The binder covered a surface of a bacterial class I SAM-dependent methyltransferase where loops bearing aromatic side chains meet helices rich in lysine and arginine. Every structure and outcome here is a computed prediction, and none was measured in an assay.

The target: MTDMYKTYAQKIEDRKQVYETIADTFDVKRALYPGSHVDVAPSLVIPHVIYVDSFKGTIRFFKQIETVQELMDQRKEYDEPCTIEFFGQDYTQPLDIEPVDLIISQYAGFVGQVTKQYLKPGGILLCNDSHGDATLARFDETFELIGVMGSTNELIQTGLDDYFRLPKGKDVDVAEVKKTMKGPSYLKAVEHYVFQKKEGLNEAIYDSNS

The starting binder, a 71-residue miniprotein: MEEFTEEELISKVIDFFDSKGNPEKLEKVRNLANSGEFDLDELWDIIDDEDDEEMDEIYVALLEMREDEIR

In silico complex, binder last:
């Protein structure tokens, strides 16, 4: 088992950069990673990550969670102790957790839609669109698109509407995306989309009227 | 980094159980291979109780194949 974790360690290090950019930019301390499989790279840059997966291989990987924590403690980029939680279950089932700063969605379905209740107001959803997770977030009033990330892992925060344009100005068919679980073929493709969960809408306006 | 095809993975699992003298699991793996559909959950069920270090490379390859399925 120790050799298995060491063998996988290089892949974990290669995947760190996406999470490093998000963690540094938004000062992330707590994250939820539904459908994580064994991608523990977030724990290199975020002190408290909650992983959720029902795949038997993933559950076996996390049976020795102290070994995983020790490997992350040796390699982490923060001073806090590394805290890893794992829930061996379908992520659509209820989780008894405190709200998080970040939800990580990597190729695991409609994670943003199912788990947004666990995200703090103002918190971040990092997601892909291969299954339409980013498309559903784009058309969800609880989320605002605030960035995208391509192959360089640089956060791009301008021209964001360009990333949701279809050929010939066609409208996005959200119902079709839900039905097929396939993101539309947008003119401009990126791997990662960064959404912010809106804070209480009328509360800021309401407070200013006092 | 070495990547295994499905055929290479199945061959390695067959070799493992053959070398350990486990004809029951060997037959299960061969039946899975002959089914015409490679199912990672079924393969995982066959090997899940193996604690042998010789299986570590196979476990890593299966974890990687699962990641590819997800994508």

## Variant 1: E67→R

Binder E67, in helix 4, had a hydrogen bond to target Y8 and a salt bridge with target R15. With arginine there, predicted affinity increased, and this variant became the current lead. R67 lay against target R15 despite their like charges, while binder E64 switched its salt bridge from target K11 to R15. That rearrangement may have helped, but the contacts offered no clear explanation.

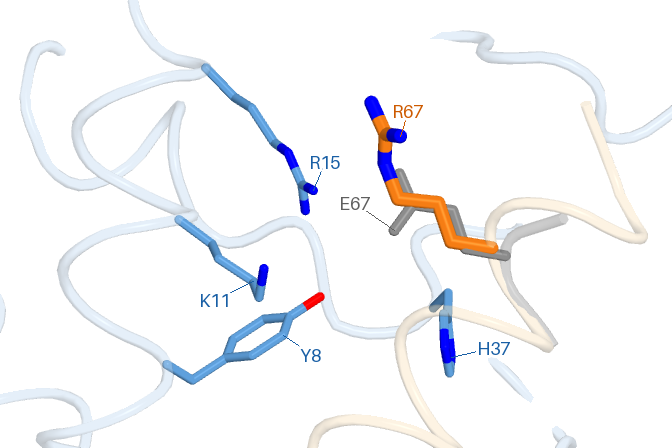
E67→R beside target Y8, K11, R15 and H37, with the old side chain gray, the new one orange and target residues blue. Throughout, dashed lines are the polar contacts of just the one model drawn; the description keeps to bonds found in a majority of the models.

## Variant 2: L63→E

Binder L63, in helix 4, nestled against target H37, V38 and G57, its backbone hydrogen-bonded to H37. Glutamate came out far behind in the prediction and was dropped. The binder could no longer be placed with confidence, probably because a charge was too costly to bury where the leucine had sat.

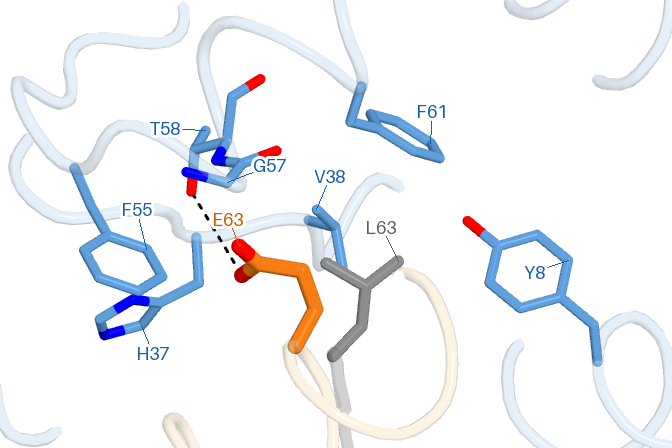
L63→E among target H37, V38, F55 and G57.

## Variant 3: I70→R

Near the end of helix 4, binder I70 only grazed target H37, Y107 and H131. The arginine variant scored above the current lead and replaced it. R70 formed a salt bridge with target D53 and a hydrogen bond to the backbone of target G35. Its length and charge apparently reached polar partners that isoleucine could not use.

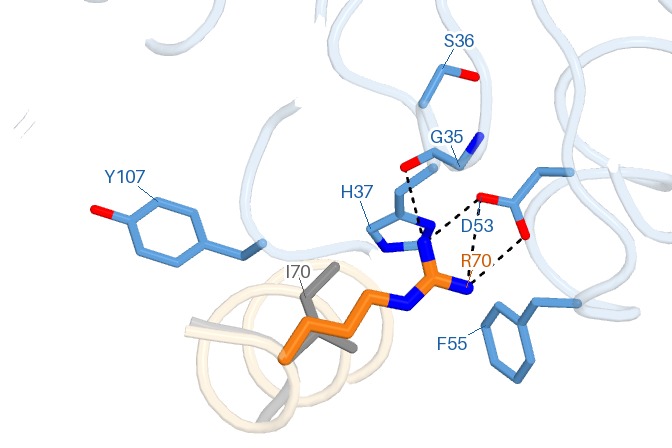
I70→R with target G35, H37, D53 and Y107.

## Variant 4: D41→N, W44→F and R66→E

In binder helix 3, D41 just brushed target F55, and W44 rested on target K56, G57 and R60. In helix 4, R66 leaned on target H37 and F55. The predicted effect of the three changes was positive, and all were kept.

N41 hydrogen-bonded to the backbone of target K56, F44 added target F55 to the tryptophan's contacts, and E66 gained a hydrogen bond to target H37. Binder L40 also met target F55. A closer fit around that ring may have helped, though no single change could be credited.

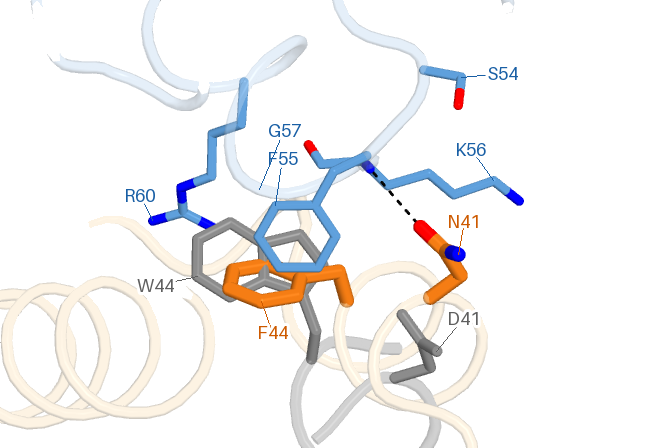
W44→F and D41→N against target F55, K56, G57 and R60.

## Variant 5: R67→E

Binder R67, lying against target R15 and H37, was returned to glutamate. Predicted affinity decreased, so arginine stayed. E67 made salt bridges with target K11 and R15, but binder E64 lost its hydrogen bond and packing with target Y8. The new charge pairs may not have repaid that disturbance next door.

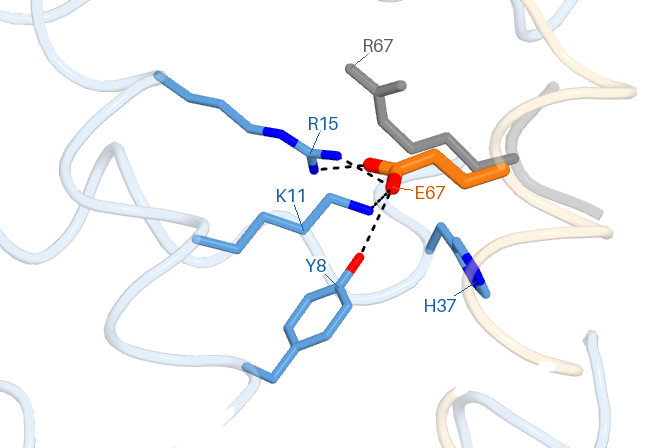
R67→E near target Y8, K11, R15 and H37.

## Variant 6: E64→Y

Binder E64, in helix 4, touched target Y8 and K11, with a hydrogen bond to Y8 and a salt bridge to target R15. Tyrosine scored far below the current lead and was discarded. Y64 kept only the packing on K11, and binder contacts with target M4 and R60 were lost too. A bulky, uncharged ring seemed poorly suited to this basic patch.

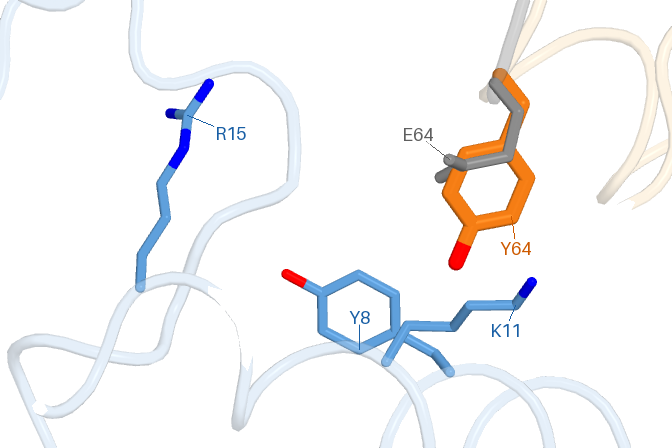
E64→Y facing target Y8, K11 and R15.

## Variant 7: E64→I

The same binder glutamate, engaged with target Y8, K11 and R15, next became isoleucine. This variant came out behind in the prediction, and E64 remained. I64 fitted against target Y8, K11 and I12, but nonpolar contact apparently could not make up for the missing negative charge.

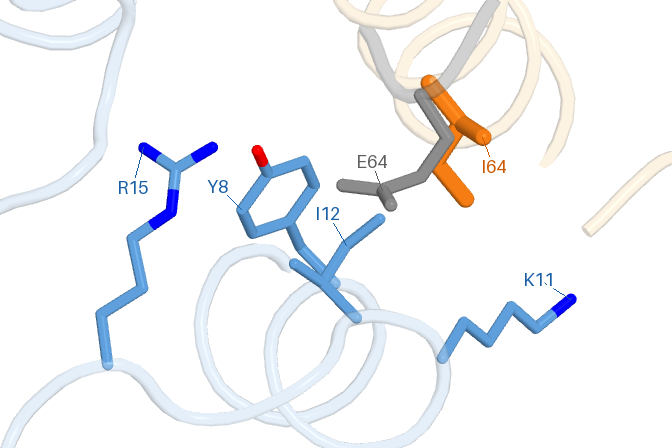
E64→I with target Y8, K11, I12 and R15.

## Variant 8: D56→E

Binder D56, in helix 4, touched target M4 and hydrogen-bonded to the backbone of target M1. Lengthening it to glutamate left predicted affinity about the same, and the change was not adopted. E56 only skimmed target M1, T2 and M4, suggesting that the aspartate's contacts mattered little.

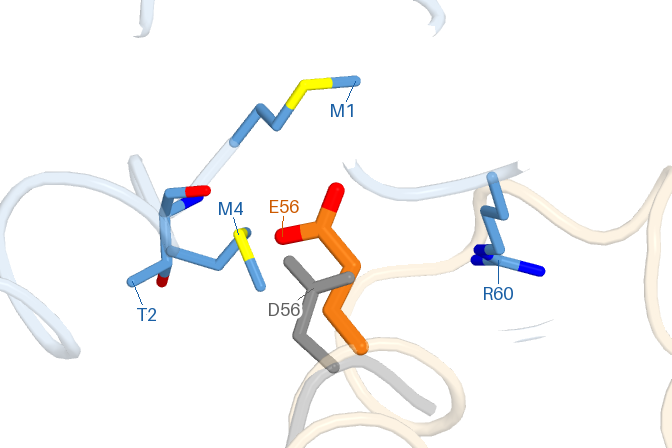
D56→E near target M1, T2, M4 and R60.

## Variant 9: F17→M

Binder F17, in helix 1, had no lasting contact with the target. Methionine came out ahead in the prediction and was carried forward. M17 made no steady contact either. Elsewhere, binder D48 gained a salt bridge with target R60, and binder E66 lost its hydrogen bond to target H37. The benefit was presumably indirect, and the contacts did not account for it.

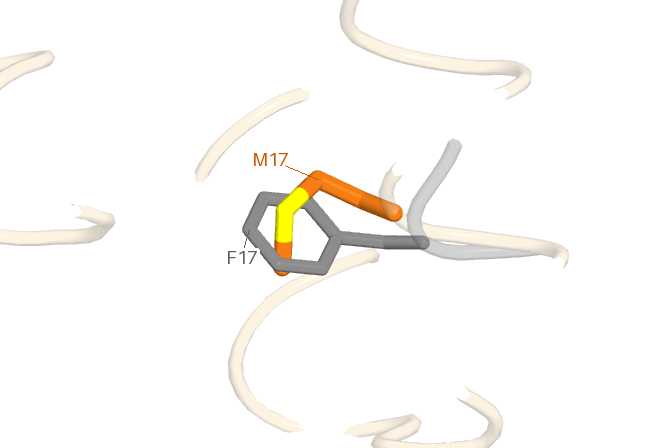
F17→M, with no target residue close enough to be drawn.

## Variant 10: E8→Q, D56→E and A61→Y

Binder E8 in helix 1 and A61 in helix 4 had no regular target partners, while D56 touched target M4. The predicted effect was strongly negative, and the current lead stood.

The binder shifted, with Y61 against target M4 and T7, E56 paired with target R60, and Q8 still out of contact. Binder L40 and N41 lost their hold on target F55 and K56. Since D56→E alone had been neutral earlier, the bulky tyrosine was a plausible cause, though it was never tested separately.

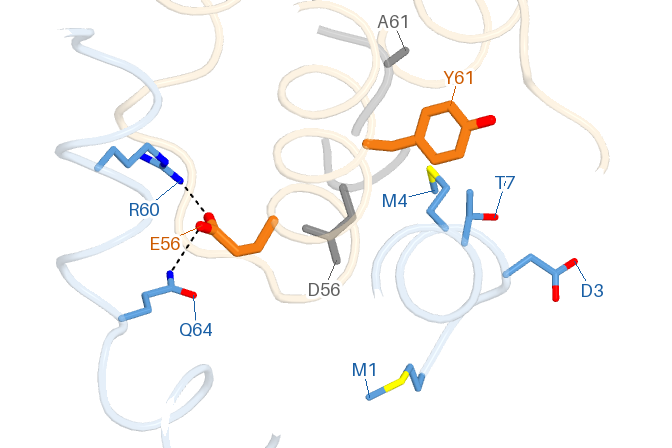
D56→E and A61→Y with target M4, T7, R60 and Q64.

## Variant 11: M55→I

Binder M55, in helix 4, made only glancing contact with target R60. Predicted affinity decreased with isoleucine, so methionine was retained. I55 touched R60 just as lightly, leaving the result unexplained at the interface. A side chain branched so close to the backbone may have suited the helix less well.

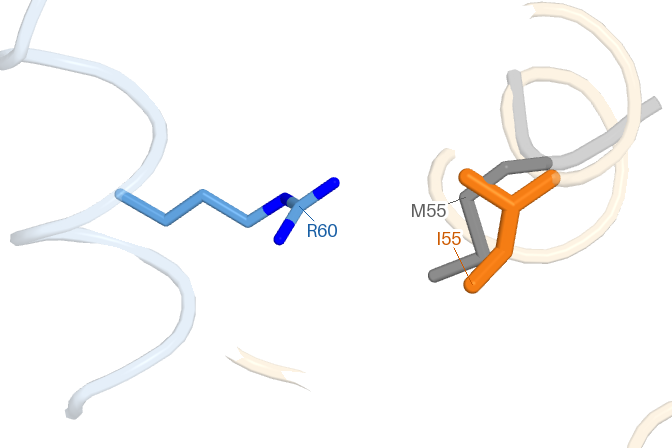
M55→I beside target R60.

## Variant 12: F16→Y and E50→Y

Binder F16, in helix 1, made no steady target contact, and E50, in the loop before helix 4, hydrogen-bonded to target R60 through its backbone. The pair of tyrosines scored above the current lead, and both were kept.

Y16 stayed off the interface, and Y50 preserved the backbone bond. Target R60 lost its bonds to binder D48 and gained one to the backbone of binder I47, while binder E66 regained its bond to target H37. The loop may have settled more favorably, but the two changes could not be separated.

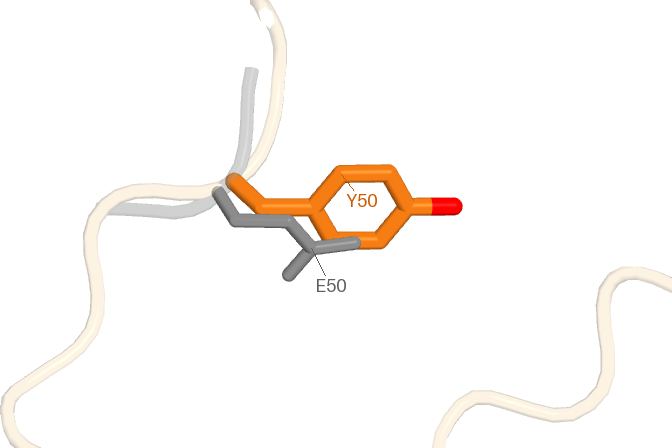
E50→Y, with no target residue near enough to be shown.

## Variant 13: E64→D

Binder E64, still contacting target Y8, K11 and R15, was shortened to aspartate. The predicted effect was roughly neutral, and glutamate stayed. D64 gave up Y8 and R15 but formed a salt bridge with target K11. This suggested that negative charge here mattered more than the exact partner.

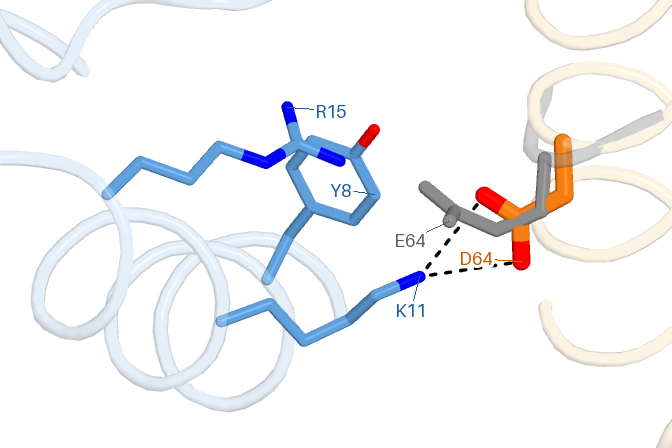
D64 replacing E64 near target Y8, K11 and R15.

## Variant 14: D48→G

Binder D48, in the loop after helix 3, now had a salt bridge with target K63. Glycine came out far behind in the prediction and was set aside. G48 hydrogen-bonded to target R60 through its backbone, but the salt bridge vanished, as did the backbone bonds from binder I47 and Y50 to R60. Losing the charge and loosening the loop could both have contributed.

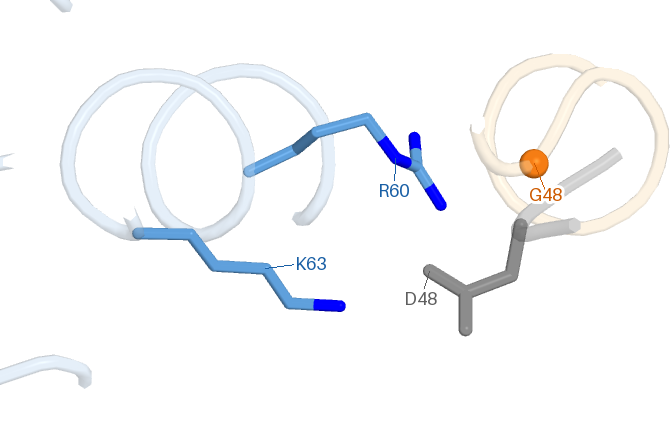
D48→G with target R60 and K63.

## Variant 15: I47→L

Binder I47, in helix 3, hydrogen-bonded to target R60 through its backbone. Leucine scored about level with the current lead and was not taken up. L47 made the same bond, as might be expected when a similar side chain is swapped in at a backbone contact.

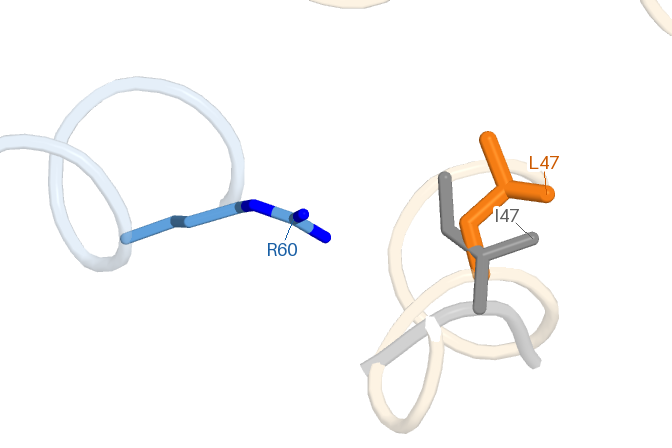
I47→L next to target R60.

## Variant 16: R67→F

Binder R67, alongside target R15, was replaced by phenylalanine. The predicted effect was negative, and arginine remained. F67 rested on target R15 and H37, with a backbone hydrogen bond to H37, but binder V60 lost contact with target Y8 and binder E64 lost its bond to it. As with glutamate at 67, the neighbors' hold on Y8 may have been the cost.

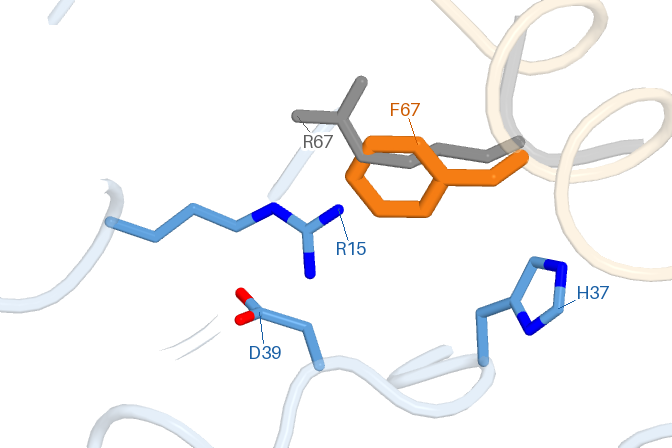
R67→F near target R15, H37 and D39.

## Variant 17: E37→N, Y59→A and E64→M

Binder E37, in a loop, had no consistent target contact. Binder Y59, in helix 4, touched target M4, G57 and R60 and hydrogen-bonded to the backbone of target G57 and F61, while E64 engaged target Y8, K11 and R15. Predicted affinity decreased sharply, and none of the changes was kept.

The binder moved on the target. N37 remained unengaged, A59 touched only target R60, and M64 made packing contacts with target M4, T7, Y8 and K11. Removing both the ring and the acid probably cost two anchors, in unknown shares.

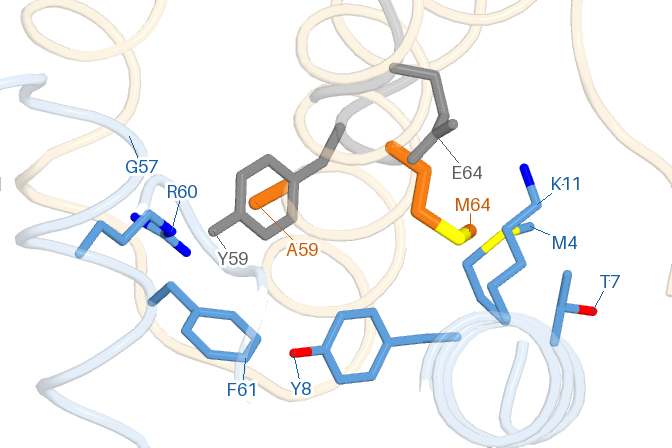
E64→M and Y59→A among target M4, Y8, K11, G57, R60 and F61.

## Variant 18: I47→E and E64→K

Binder I47 had its backbone bond to target R60, and binder E64 its contacts with target Y8, K11 and R15. This variant scored far below the current lead and was dropped. E47 scarcely reached R60, K64 found no steady partner, and binder D48 lost its salt bridge with target K63. Repulsion of the lysine by target K11 and R15 was a likely factor, though I47→E may have contributed.

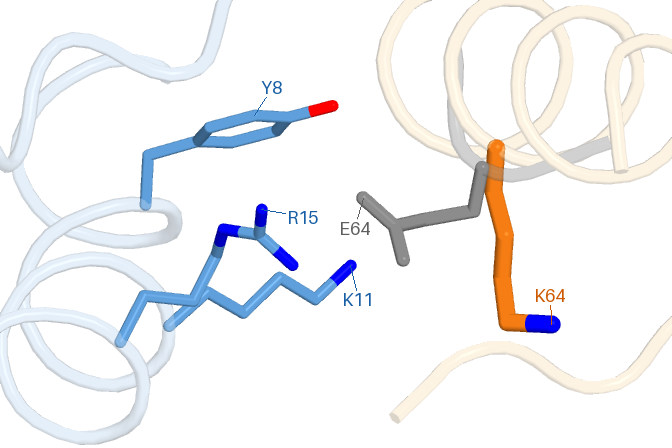
E64→K facing target Y8, K11 and R15.

## What the predictions favored

The best design was variant 12, which carried F16→Y, F17→M, D41→N, W44→F, E50→Y, R66→E, E67→R and I70→R. It came out far ahead of the start in the prediction, with a confidently modelled interface.

Its sequence: MEEFTEEELISKVIDYMDSKGNPEKLEKVRNLANSGEFDLNELFDIIDDYDDEEMDEIYVALLEMERDERR

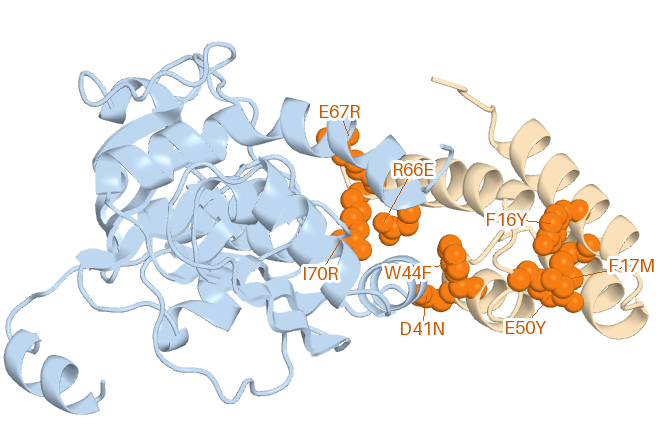
The whole final complex, with the target pale blue, the binder pale orange and side chains that differ from the start as orange spheres.

Along binder helix 4, the predictions favored leucine at 63 against target H37, V38 and G57, and an acid at 64 facing target K11 and R15. Arginine was preferred at 67 despite the neighboring positive charge, and at 70, where it reached target D53 and G35. Binder Y59 appeared to be another anchor, although it was only changed in combination. Binder R71, never varied, engaged target Y107 and E191.

Around target F55 through K63, the favored arrangement had binder N41 and F44, introduced together with E66, on the F55 and K56 patch. It also had backbone hydrogen bonds to target R60, and aspartate at binder 48 paired with target K63.

The predictions argued against an acid at binder 63, an uncharged residue at 64, glycine at 48, isoleucine at 55, and glutamate or phenylalanine at 67. With less certainty, they also disfavored lysine at binder 64 and a large ring at binder 61.